# Side-chain requirements for an antibody Fv against an ArsR family regulator

A protein surface rich in both acids and bases poses a chemical problem for a binder. Charged groups give up water only at a cost, so each buried charge needs a partner, while the nonpolar patches between them need close packing. The target here, an ArsR family transcriptional regulator or a domain of one, presents such a surface on a helix and its neighboring loop. Every structure and outcome below comes from structure prediction, and none from a binding measurement.

Target sequence: MKLKGEEIDRKILEYLEKIPFSATTEMIAKAIGVAWYSAQMHLHKLEKEGKVKFFRIGRQNQWILAGRIKNEVAMLWGNFSKKSLQKH

Starting Fv: VH: EVQLQQSGAELVKPGASVKLSCTASGFTFTSFSMHWVKQRPEQGLEWIGRIMVEFGDVKYDPKFQGKATITADTSSNSAYLQLSSLTSEDTAVYYCSRNSNGVPLVYWGQGTLVTVSA VL: DIQMTQSPSSLSASLGGKVTITCKASQDISDFLAWYQHKPGKGPRLLIHYANRRVPGIPSRFSGSGSGRDYSFSISNLEPEDIATYYCLQYNDSDTFGGGTKLEIK

Modelled complex:
């Protein structure tokens, strides 16, 4: 079944809301059931719209919701660090 | 400090509608989803639905489809729950709640009591 | 939609004792499960998220475990303040609360 573009965007944001930190493009593509390139294209669209933030660790693209609140991470996840973002 | 301030108690007649509000402060309102939860003493907690504020995208539990309408207004940092065709089954406390960073329903409003009485 | 079956619906235990509450999902929820404490006149309080992660500040006598469809929540060394109704919540697809467990301490 082919997902509409807006549905892909919403599934990306829904997934990022329920994971603790960041996800790779591969993780997102698998979670929402689309090809890697489709996820990447929509993630860049969402980044341009200011809804997600991108960063790179080695060769991996990492994505988080733009509204992440650093102090809430500490309050809710305890001793997690920026390194923990890569595990999800 | 994240705060969710809910509107006051409502006493309404069967068949009417009511609109509850939840005003947010202390965070970027458009960056999160706002959820509504029904609490009845004998039936526990029931998730009603949520709105992804940025998109205006709403998802409901099937039990509340057609009963509940969730909206948001970014100019007032407020989310709303409208309940239609009220019956005694709608008598409950209604909470708004916000998620955070991969964690569900972390911040809660104080609750709004709705009483449906003839 | 995902159904959550929480057991037992009520239980009574002694101070200093241990209780265990279970939740079973109708499908795999991939550890997207939280546990809440609810006392009258207050909003629910998040204790545990992502199956087994305590919110910092929550005492270690509260614990969560499980995977897939089957999840458990335990309170050890019971204290009077633990009198409450406890709920699981799945958040894998939409949100669904379990039916709740009223805990009494005798």
């Amino acid at each position: 079944m082919k997902l509409k573009g807006e549905e892909i965007d919403r599934k990306i944001l829904e997934y990022l809301e329920k994971i603790p930190f960041s996800a790779t493009t591969e993780m997102i593509a698998k979670a929402i059931g689309v090809a890697w390139y489709s996820a990447q294209m929509h993630l860049h669209k969402l980044e341009k719209e200011g809804k997600v933030k991108f960063f790179r660790i080695g060769r991996q693209n990492q994505w988080i919701l733009a509204g992440r609140i650093k102090n809430e991470v500490a309050m809710l996840w305890g001793n997690f660090s920026k390194k923990s973002l890569q595990k999800h | 400090e994240v705060q969710l301030q809910q509107s006051g108690a409502e006493l309404v007649k069967p068949g009417a509608s009511v609109k509850l509000s939840c005003t947010a402060s202390g965070f970027t309102f458009t960056s999160f989803s706002m959820h509504w939860v029904k609490q009845r003493p004998e039936q526990g907690l029931e998730w009603i639905g949520r709105i992804m504020v940025e998109f205006g995208d709403v998802k409901y539990d099937p039990k509340f489809q057609g009963k509940a309408t969730i909206t948001a207004d970014t100019s007032s940092n407020s989310a709303y729950l409208q309940l239609s065709s009220l019956t005694s089954e709608d008598t409950a406390v209604y909470y708004c709640s916000r998620n955070s960073n991969g964690v569900p329903l972390v911040y809660w409003g104080q609750g709004t009591l709705v009483t449906v009485s003839a | 939609d995902i159904q959550m079956t929480q057991s037992p619906s009520s239980l009574s235990a002694s101070l200093g004792g241990k209780v265990t509450i279970t939740c079973k999902a109708s499908q795999d929820i991939s550890d997207f499960l939280a546990w809440y404490q609810h006392k009258p006149g207050k909003g629910p309080r998040l204790l545990i998220h992502y199956a087994n992660r305590r919110v910092p500040g929550i005492p270690s006598r509260f614990s969560g475990s499980g995977s897939g469809r089957d999840y458990s929540f335990s309170i050890s060394n019971l204290e009077p303040e633990d009198i409450a109704t406890y709920y699981c919540l799945q958040y894998n697809d939409s949100d669904t609360f379990g039916g709740g467990t009223k805990l009494e301490i005798k």

Residues are numbered sequentially along each chain, without an antibody numbering scheme.

In the starting model, heavy R50 and K59 form salt bridges with target E14, and heavy D57 forms one with target R10. Heavy M52 and F55 rest against target L13, while heavy S33 and the backbone of heavy G102 hydrogen-bond to target E17. The light chain meets target K18 and I19, and both chains reach the target segment from E72 to F80. Each candidate is made from the working design, the best so far, and compared with it.

## 1. Heavy N101->F

Heavy N101, in CDR-H3, packs against and hydrogen-bonds to target R68, and its backbone bonds to target W77. The candidate comes out far behind in the prediction, and the starting design is kept. No reliable binding pose emerges. Phenylalanine cannot replace the amide's hydrogen bond, and its ring may be too large for this polar spot.

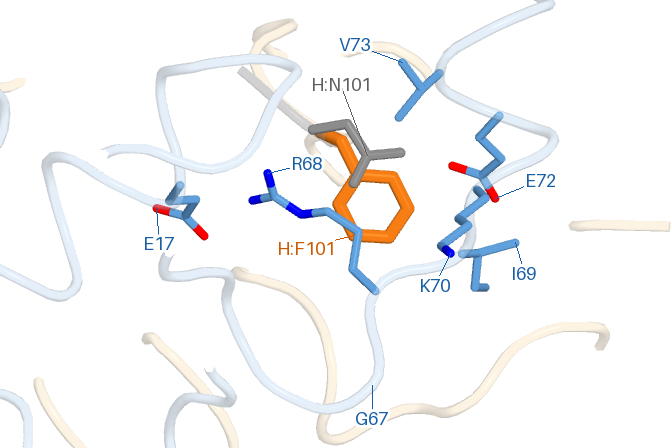
Heavy N101->F near target R68 and E72, with the old side chain in gray, the new one in orange and target residues in blue. Dashes in these pictures mark polar contacts in a single prediction; the discussion ignores those that don't recur across predictions.

## 2. Heavy F32->Y

Heavy F32, in CDR-H1, only grazes target E17 and G67. With tyrosine the design comes out ahead in the prediction, and this becomes the working design. Heavy Y32 is itself marginal, brushing target E17 and I69, but light Y50 now packs against target P20 and F21, and light R53 against P20. The benefit may therefore be indirect, with the added hydroxyl changing how the Fv settles on the target loop.

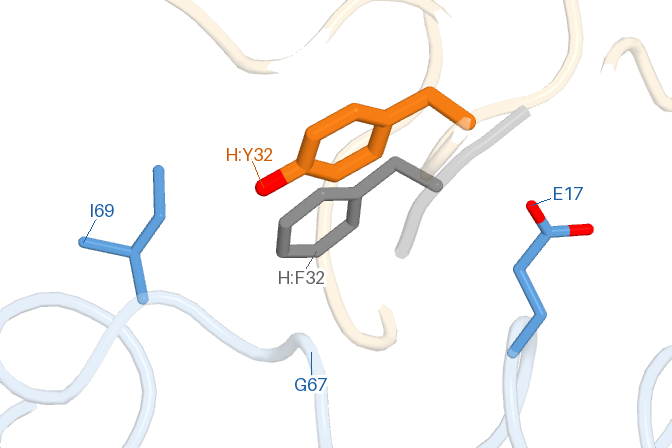
Heavy F32->Y beside target E17, G67 and I69.

## 3. Heavy M52->R

Heavy M52, in CDR-H2, lies against target L13 and E14. The prediction puts this candidate far behind, and methionine stays. The model cannot place the Fv with confidence. Although an acid is close by, the position probably requires a snug, uncharged fit that a bulky guanidinium group cannot provide.

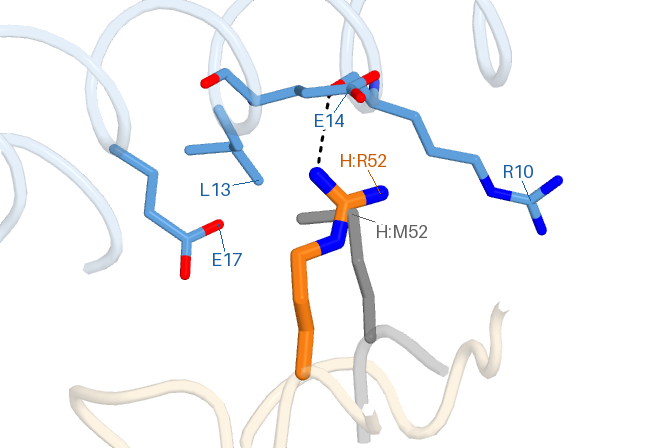
Heavy M52->R with target R10, L13, E14 and E17.

## 4. Heavy F55->Y

Heavy F55, also in CDR-H2, packs against target L13 and K51. This candidate comes out about level in the prediction and is not adopted. Tyrosine keeps both contacts, which suggests that the ring does the work and the hydroxyl is merely accommodated.

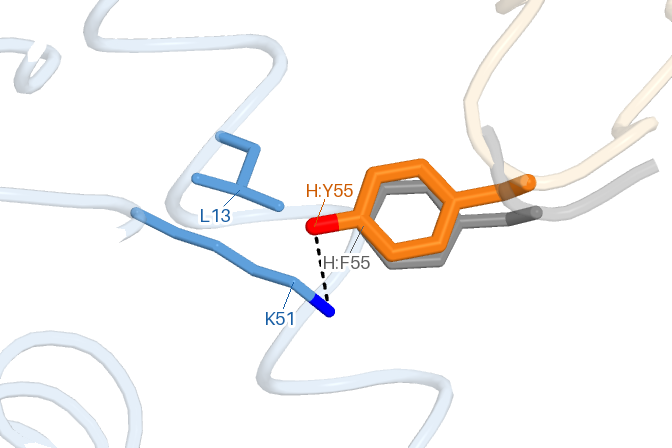
Heavy F55->Y against target L13 and K51.

## 5. Heavy V53->T

Heavy V53, in CDR-H2, has no persistent contact with the target. Threonine leaves the design far behind in the prediction, so valine is retained. No dependable pose is found, and target contacts do not explain why. Since the two residues are similar in shape, one possibility is that replacing a methyl with a hydroxyl weakens nonpolar packing that supports the loop.

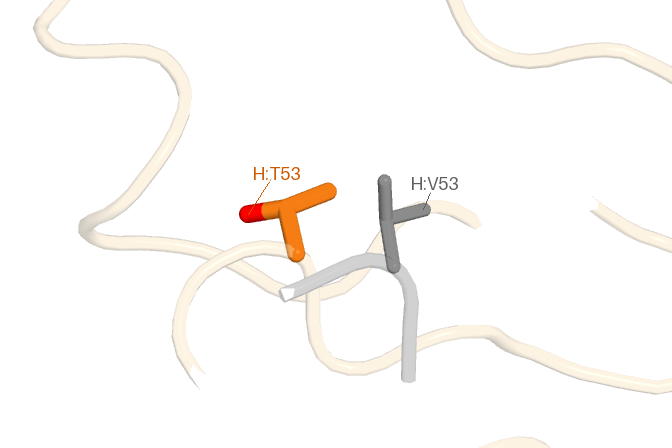
Heavy V53->T, with no target residue near enough to be drawn.

## 6. Light Y50->I

Light Y50, in CDR-L2, covers target P20 and F21. The mutation comes out behind in the prediction and is discarded. Isoleucine still touches target P20 but misses F21, and light R53 also loses its contact with P20. A flat aromatic face probably spans the adjacent proline and phenylalanine better than a short, branched chain.

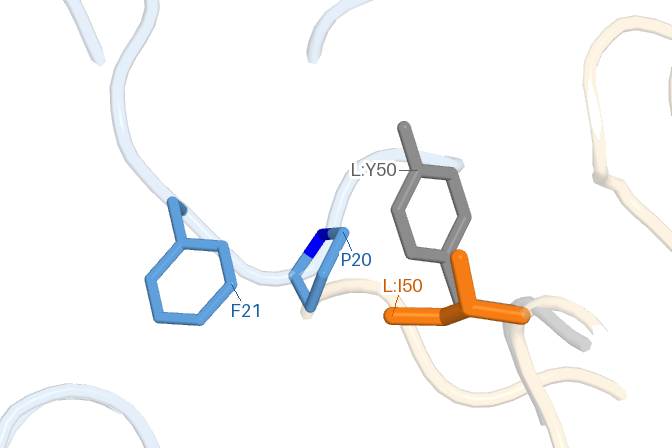
Light Y50->I next to target P20 and F21.

## 7. Heavy M52->L

The working design still has heavy M52 packed against target L13 and E14. In the prediction, leucine falls far behind, and nothing is carried forward. As with arginine, the pose is unresolved. Hydrophobicity alone is thus insufficient, and the two results together suggest a need for a side chain that is slender and flexible as well as neutral.

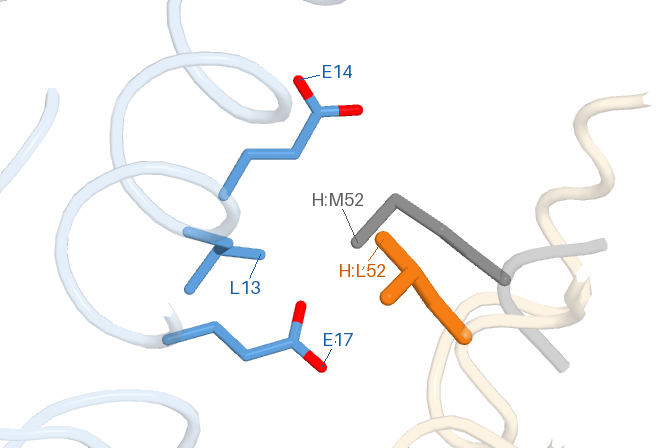
Heavy M52->L with target L13, E14 and E17.

## 8. Heavy V103->K

Heavy V103, in CDR-H3, packs against target L76. This candidate comes out ahead in the prediction and becomes the working design, joining heavy K103 to Y32. The lysine makes no lasting target contact, so the contacts do not account for the gain. The packing against target L76 appears dispensable, and a charged side chain may simply suit a position open to water.

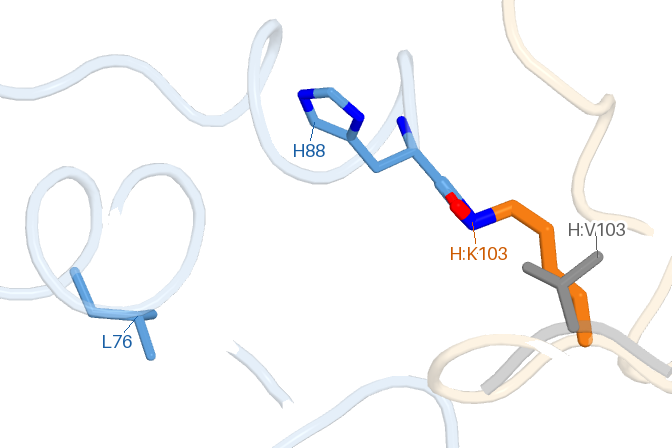
Heavy V103->K in the vicinity of target L76 and H88.

## 9. Light Y91->P

Light Y91, in CDR-L3, rests against target K18. Proline comes out far behind in the prediction, and tyrosine remains. The new residue scarcely reaches target K18. Light N92 trades its backbone hydrogen bond to that lysine for one from its side chain, and light H49 loses its packing on target P20. Proline's constrained backbone probably distorts the loop that receives the lysine.

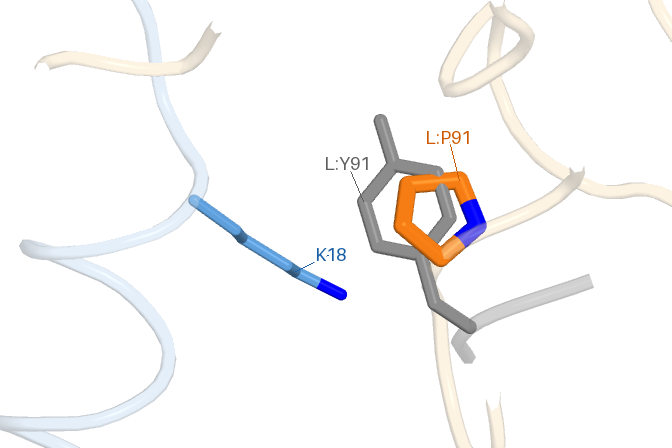
Light Y91->P beside target K18.

## 10. Heavy G102->D

Heavy G102, in CDR-H3, forms a backbone-to-backbone hydrogen bond with target E17. The candidate lands far behind in the prediction and is dropped. The aspartate packs against target P20, the backbone bond disappears and the pose shifts.

Heavy M52 and F55 gain contacts with target E17 and L65, respectively, but heavy N99 leaves target E17, light F32 leaves target I19 and light H49 leaves target P20. Light D93 also ends up near the like charge of target E14. The close backbone approach probably leaves little room for a side chain, particularly an acidic one.

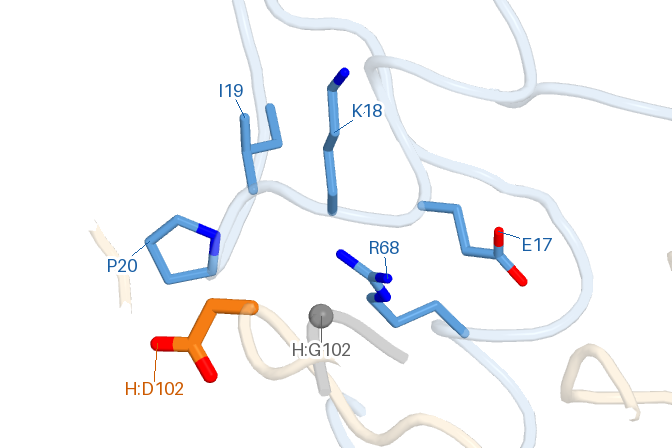
Heavy G102->D among target E17, K18, I19, P20 and R68.

## 11. Light Y91->R

Here the light Y91 ring, which packs against target K18, gives way to a long, basic side chain. The prediction shows little difference, and the working design stands. Light R91 hydrogen-bonds to target K18 through its backbone, while heavy S33 loses its backbone bond to target E17 and heavy K59 its salt bridge with target E14. Taken with the proline result, this suggests that backbone geometry matters more here than aromaticity.

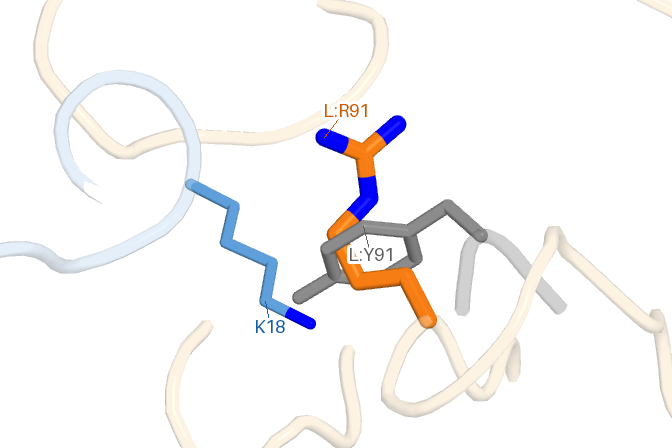
Light Y91->R beside target K18.

## 12. Heavy F55->D

In the current working design, heavy F55 lies across target E6, D9, R10 and L13. Aspartate puts the design far behind in the prediction, so the ring is kept. No convincing pose is obtained. The mutation removes a broad packing surface, which tyrosine preserves, and probably brings a negative charge too close to target E6 and D9.

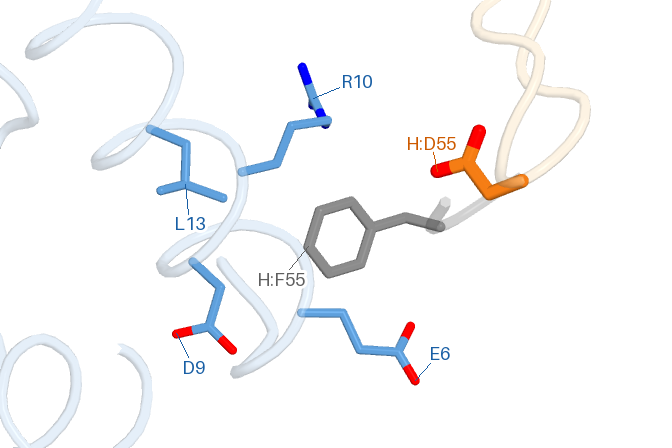
Heavy F55->D with target E6, D9, R10 and L13.

## 13. Heavy S31->R

Heavy S31, in CDR-H1, makes only glancing contact with target E17. The candidate comes out neither ahead nor behind in the prediction and is set aside. Arginine reaches the backbone of target G50 to form a hydrogen bond, while heavy N99 loses its packing on target E17. These changes may offset each other, or a bond at the exposed rim may be worth little.

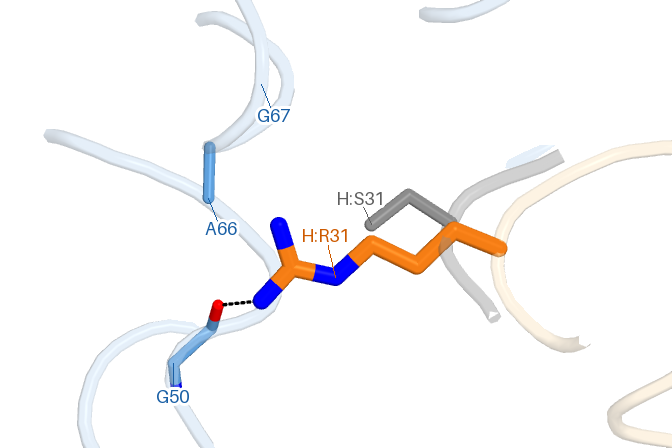
Heavy S31->R near target G50, A66 and G67.

## 14. Light F32->T

Light F32, in CDR-L1, packs against target K18 and I19. Threonine comes out behind in the prediction, and phenylalanine is retained. The smaller residue holds no steady contact, and heavy R50 now sits near the like charge of target R10. The likely cost is the loss of nonpolar cover for the isoleucine and the lysine's hydrocarbon stem.

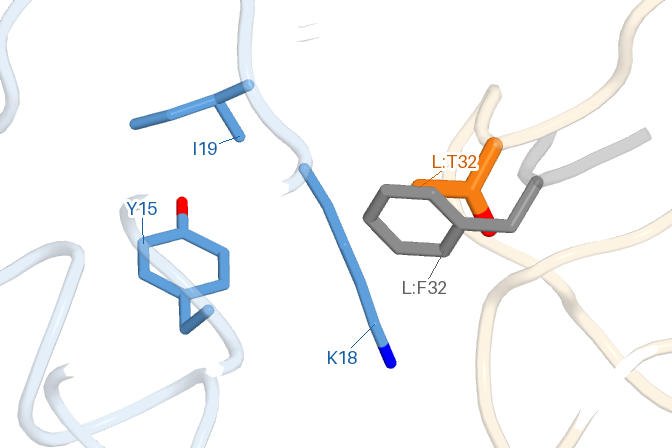
Light F32->T with target Y15, K18 and I19.

## 15. Light Y50->F

This mutation removes the hydroxyl from light Y50, which lies on target P20 and F21. The two designs come out roughly even in the prediction, and tyrosine stays. Phenylalanine preserves both contacts. Together with the isoleucine result, this points to the aromatic ring as the useful feature.

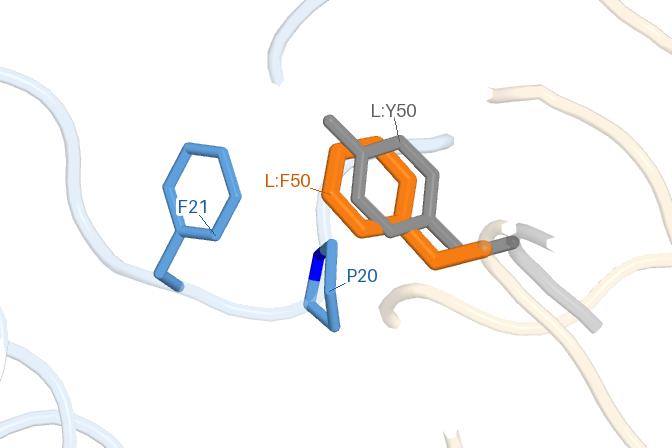
Light Y50->F next to target P20 and F21.

## 16. Heavy N99->F

Heavy N99, in CDR-H3, packs against target E17. The prediction places this candidate ahead, and it becomes the working design, with heavy Y32 and K103 retained. The pose shifts, and the ring contacts target K18 as well as E17. Both residues have hydrocarbon stems beneath their charged tips, and phenylalanine probably covers these better than a small amide does.

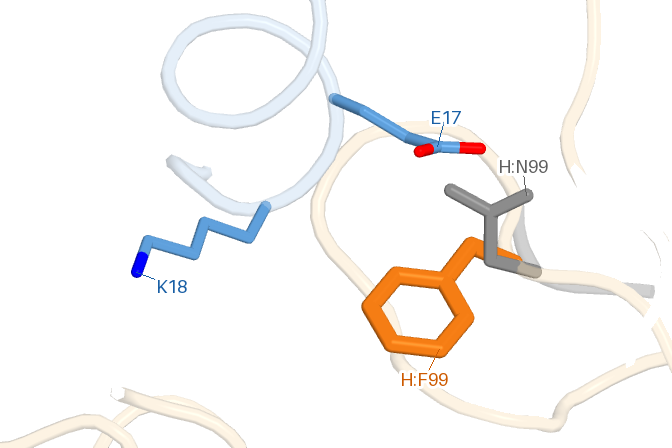
Heavy N99->F against target E17 and K18.

## 17. Light R53->Y

Light R53, in CDR-L2, packs against target P20. Tyrosine comes out about level in the prediction and is not carried forward. It keeps that contact and adds target N79, while heavy N101 gains packing on target R68. Either large side chain seems able to cover the proline, and the extra contacts bring no evident advantage.

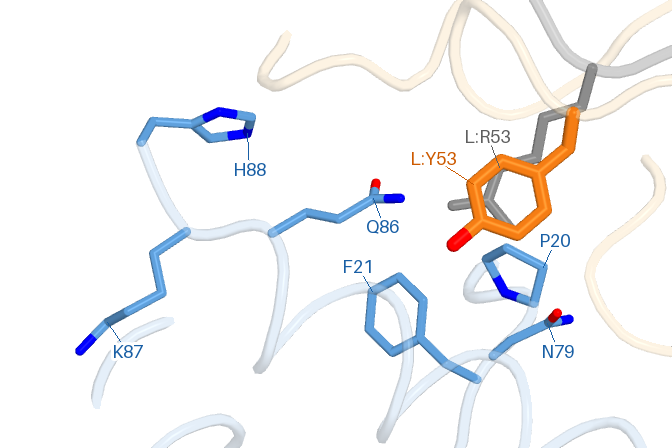
Light R53->Y with target P20, F21 and N79.

## The resulting design

The best design carries heavy F32->Y + V103->K + N99->F, with the light chain unchanged. It comes out far ahead of the start in the prediction, although the modelled interface is only moderately confident.

Final Fv: VH: EVQLQQSGAELVKPGASVKLSCTASGFTFTSYSMHWVKQRPEQGLEWIGRIMVEFGDVKYDPKFQGKATITADTSSNSAYLQLSSLTSEDTAVYYCSRFSNGKPLVYWGQGTLVTVSA VL: DIQMTQSPSSLSASLGGKVTITCKASQDISDFLAWYQHKPGKGPRLLIHYANRRVPGIPSRFSGSGSGRDYSFSISNLEPEDIATYYCLQYNDSDTFGGGTKLEIK

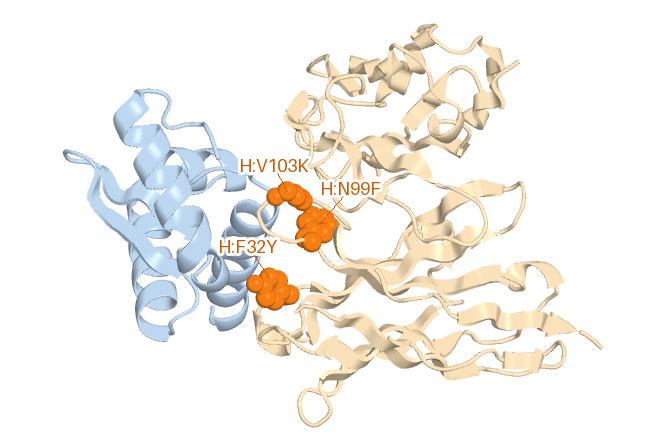
The whole final complex, with the target in pale blue, the binder in pale orange and the side chains that differ from the start as orange spheres.

## What the predictions favor

The predicted interface centers on the target helix from E6 to K18 and the loop from I19 to F21. The target's charges are met by complementary partners, with heavy R50 at target E14, heavy D57 at target R10 and heavy E54 at target K51, though these pairs are not tested by mutation. Heavy S33 and the backbone of heavy G102 hydrogen-bond to target E17.

Around these polar contacts, the predictions favor aromatic rings: heavy position 55 over target E6, R10 and L13, heavy 99 over target E17 and K18, light 32 over target Y15, K18 and I19, and light 50 over target P20 and F21. Phenylalanine and tyrosine serve about equally at heavy 55 and light 50. Away from the main contacts, tyrosine is preferred to phenylalanine at heavy 32 and lysine to valine at heavy 103. Heavy 31, light 53 and light 91 allow some variation.

The predictions also favor keeping methionine at heavy 52, valine at heavy 53, asparagine at heavy 101 and glycine at heavy 102. They argue against replacing the contact rings at heavy 55, light 32 and light 50 with small side chains, placing an acid at heavy 55 or 102, and putting proline at light 91.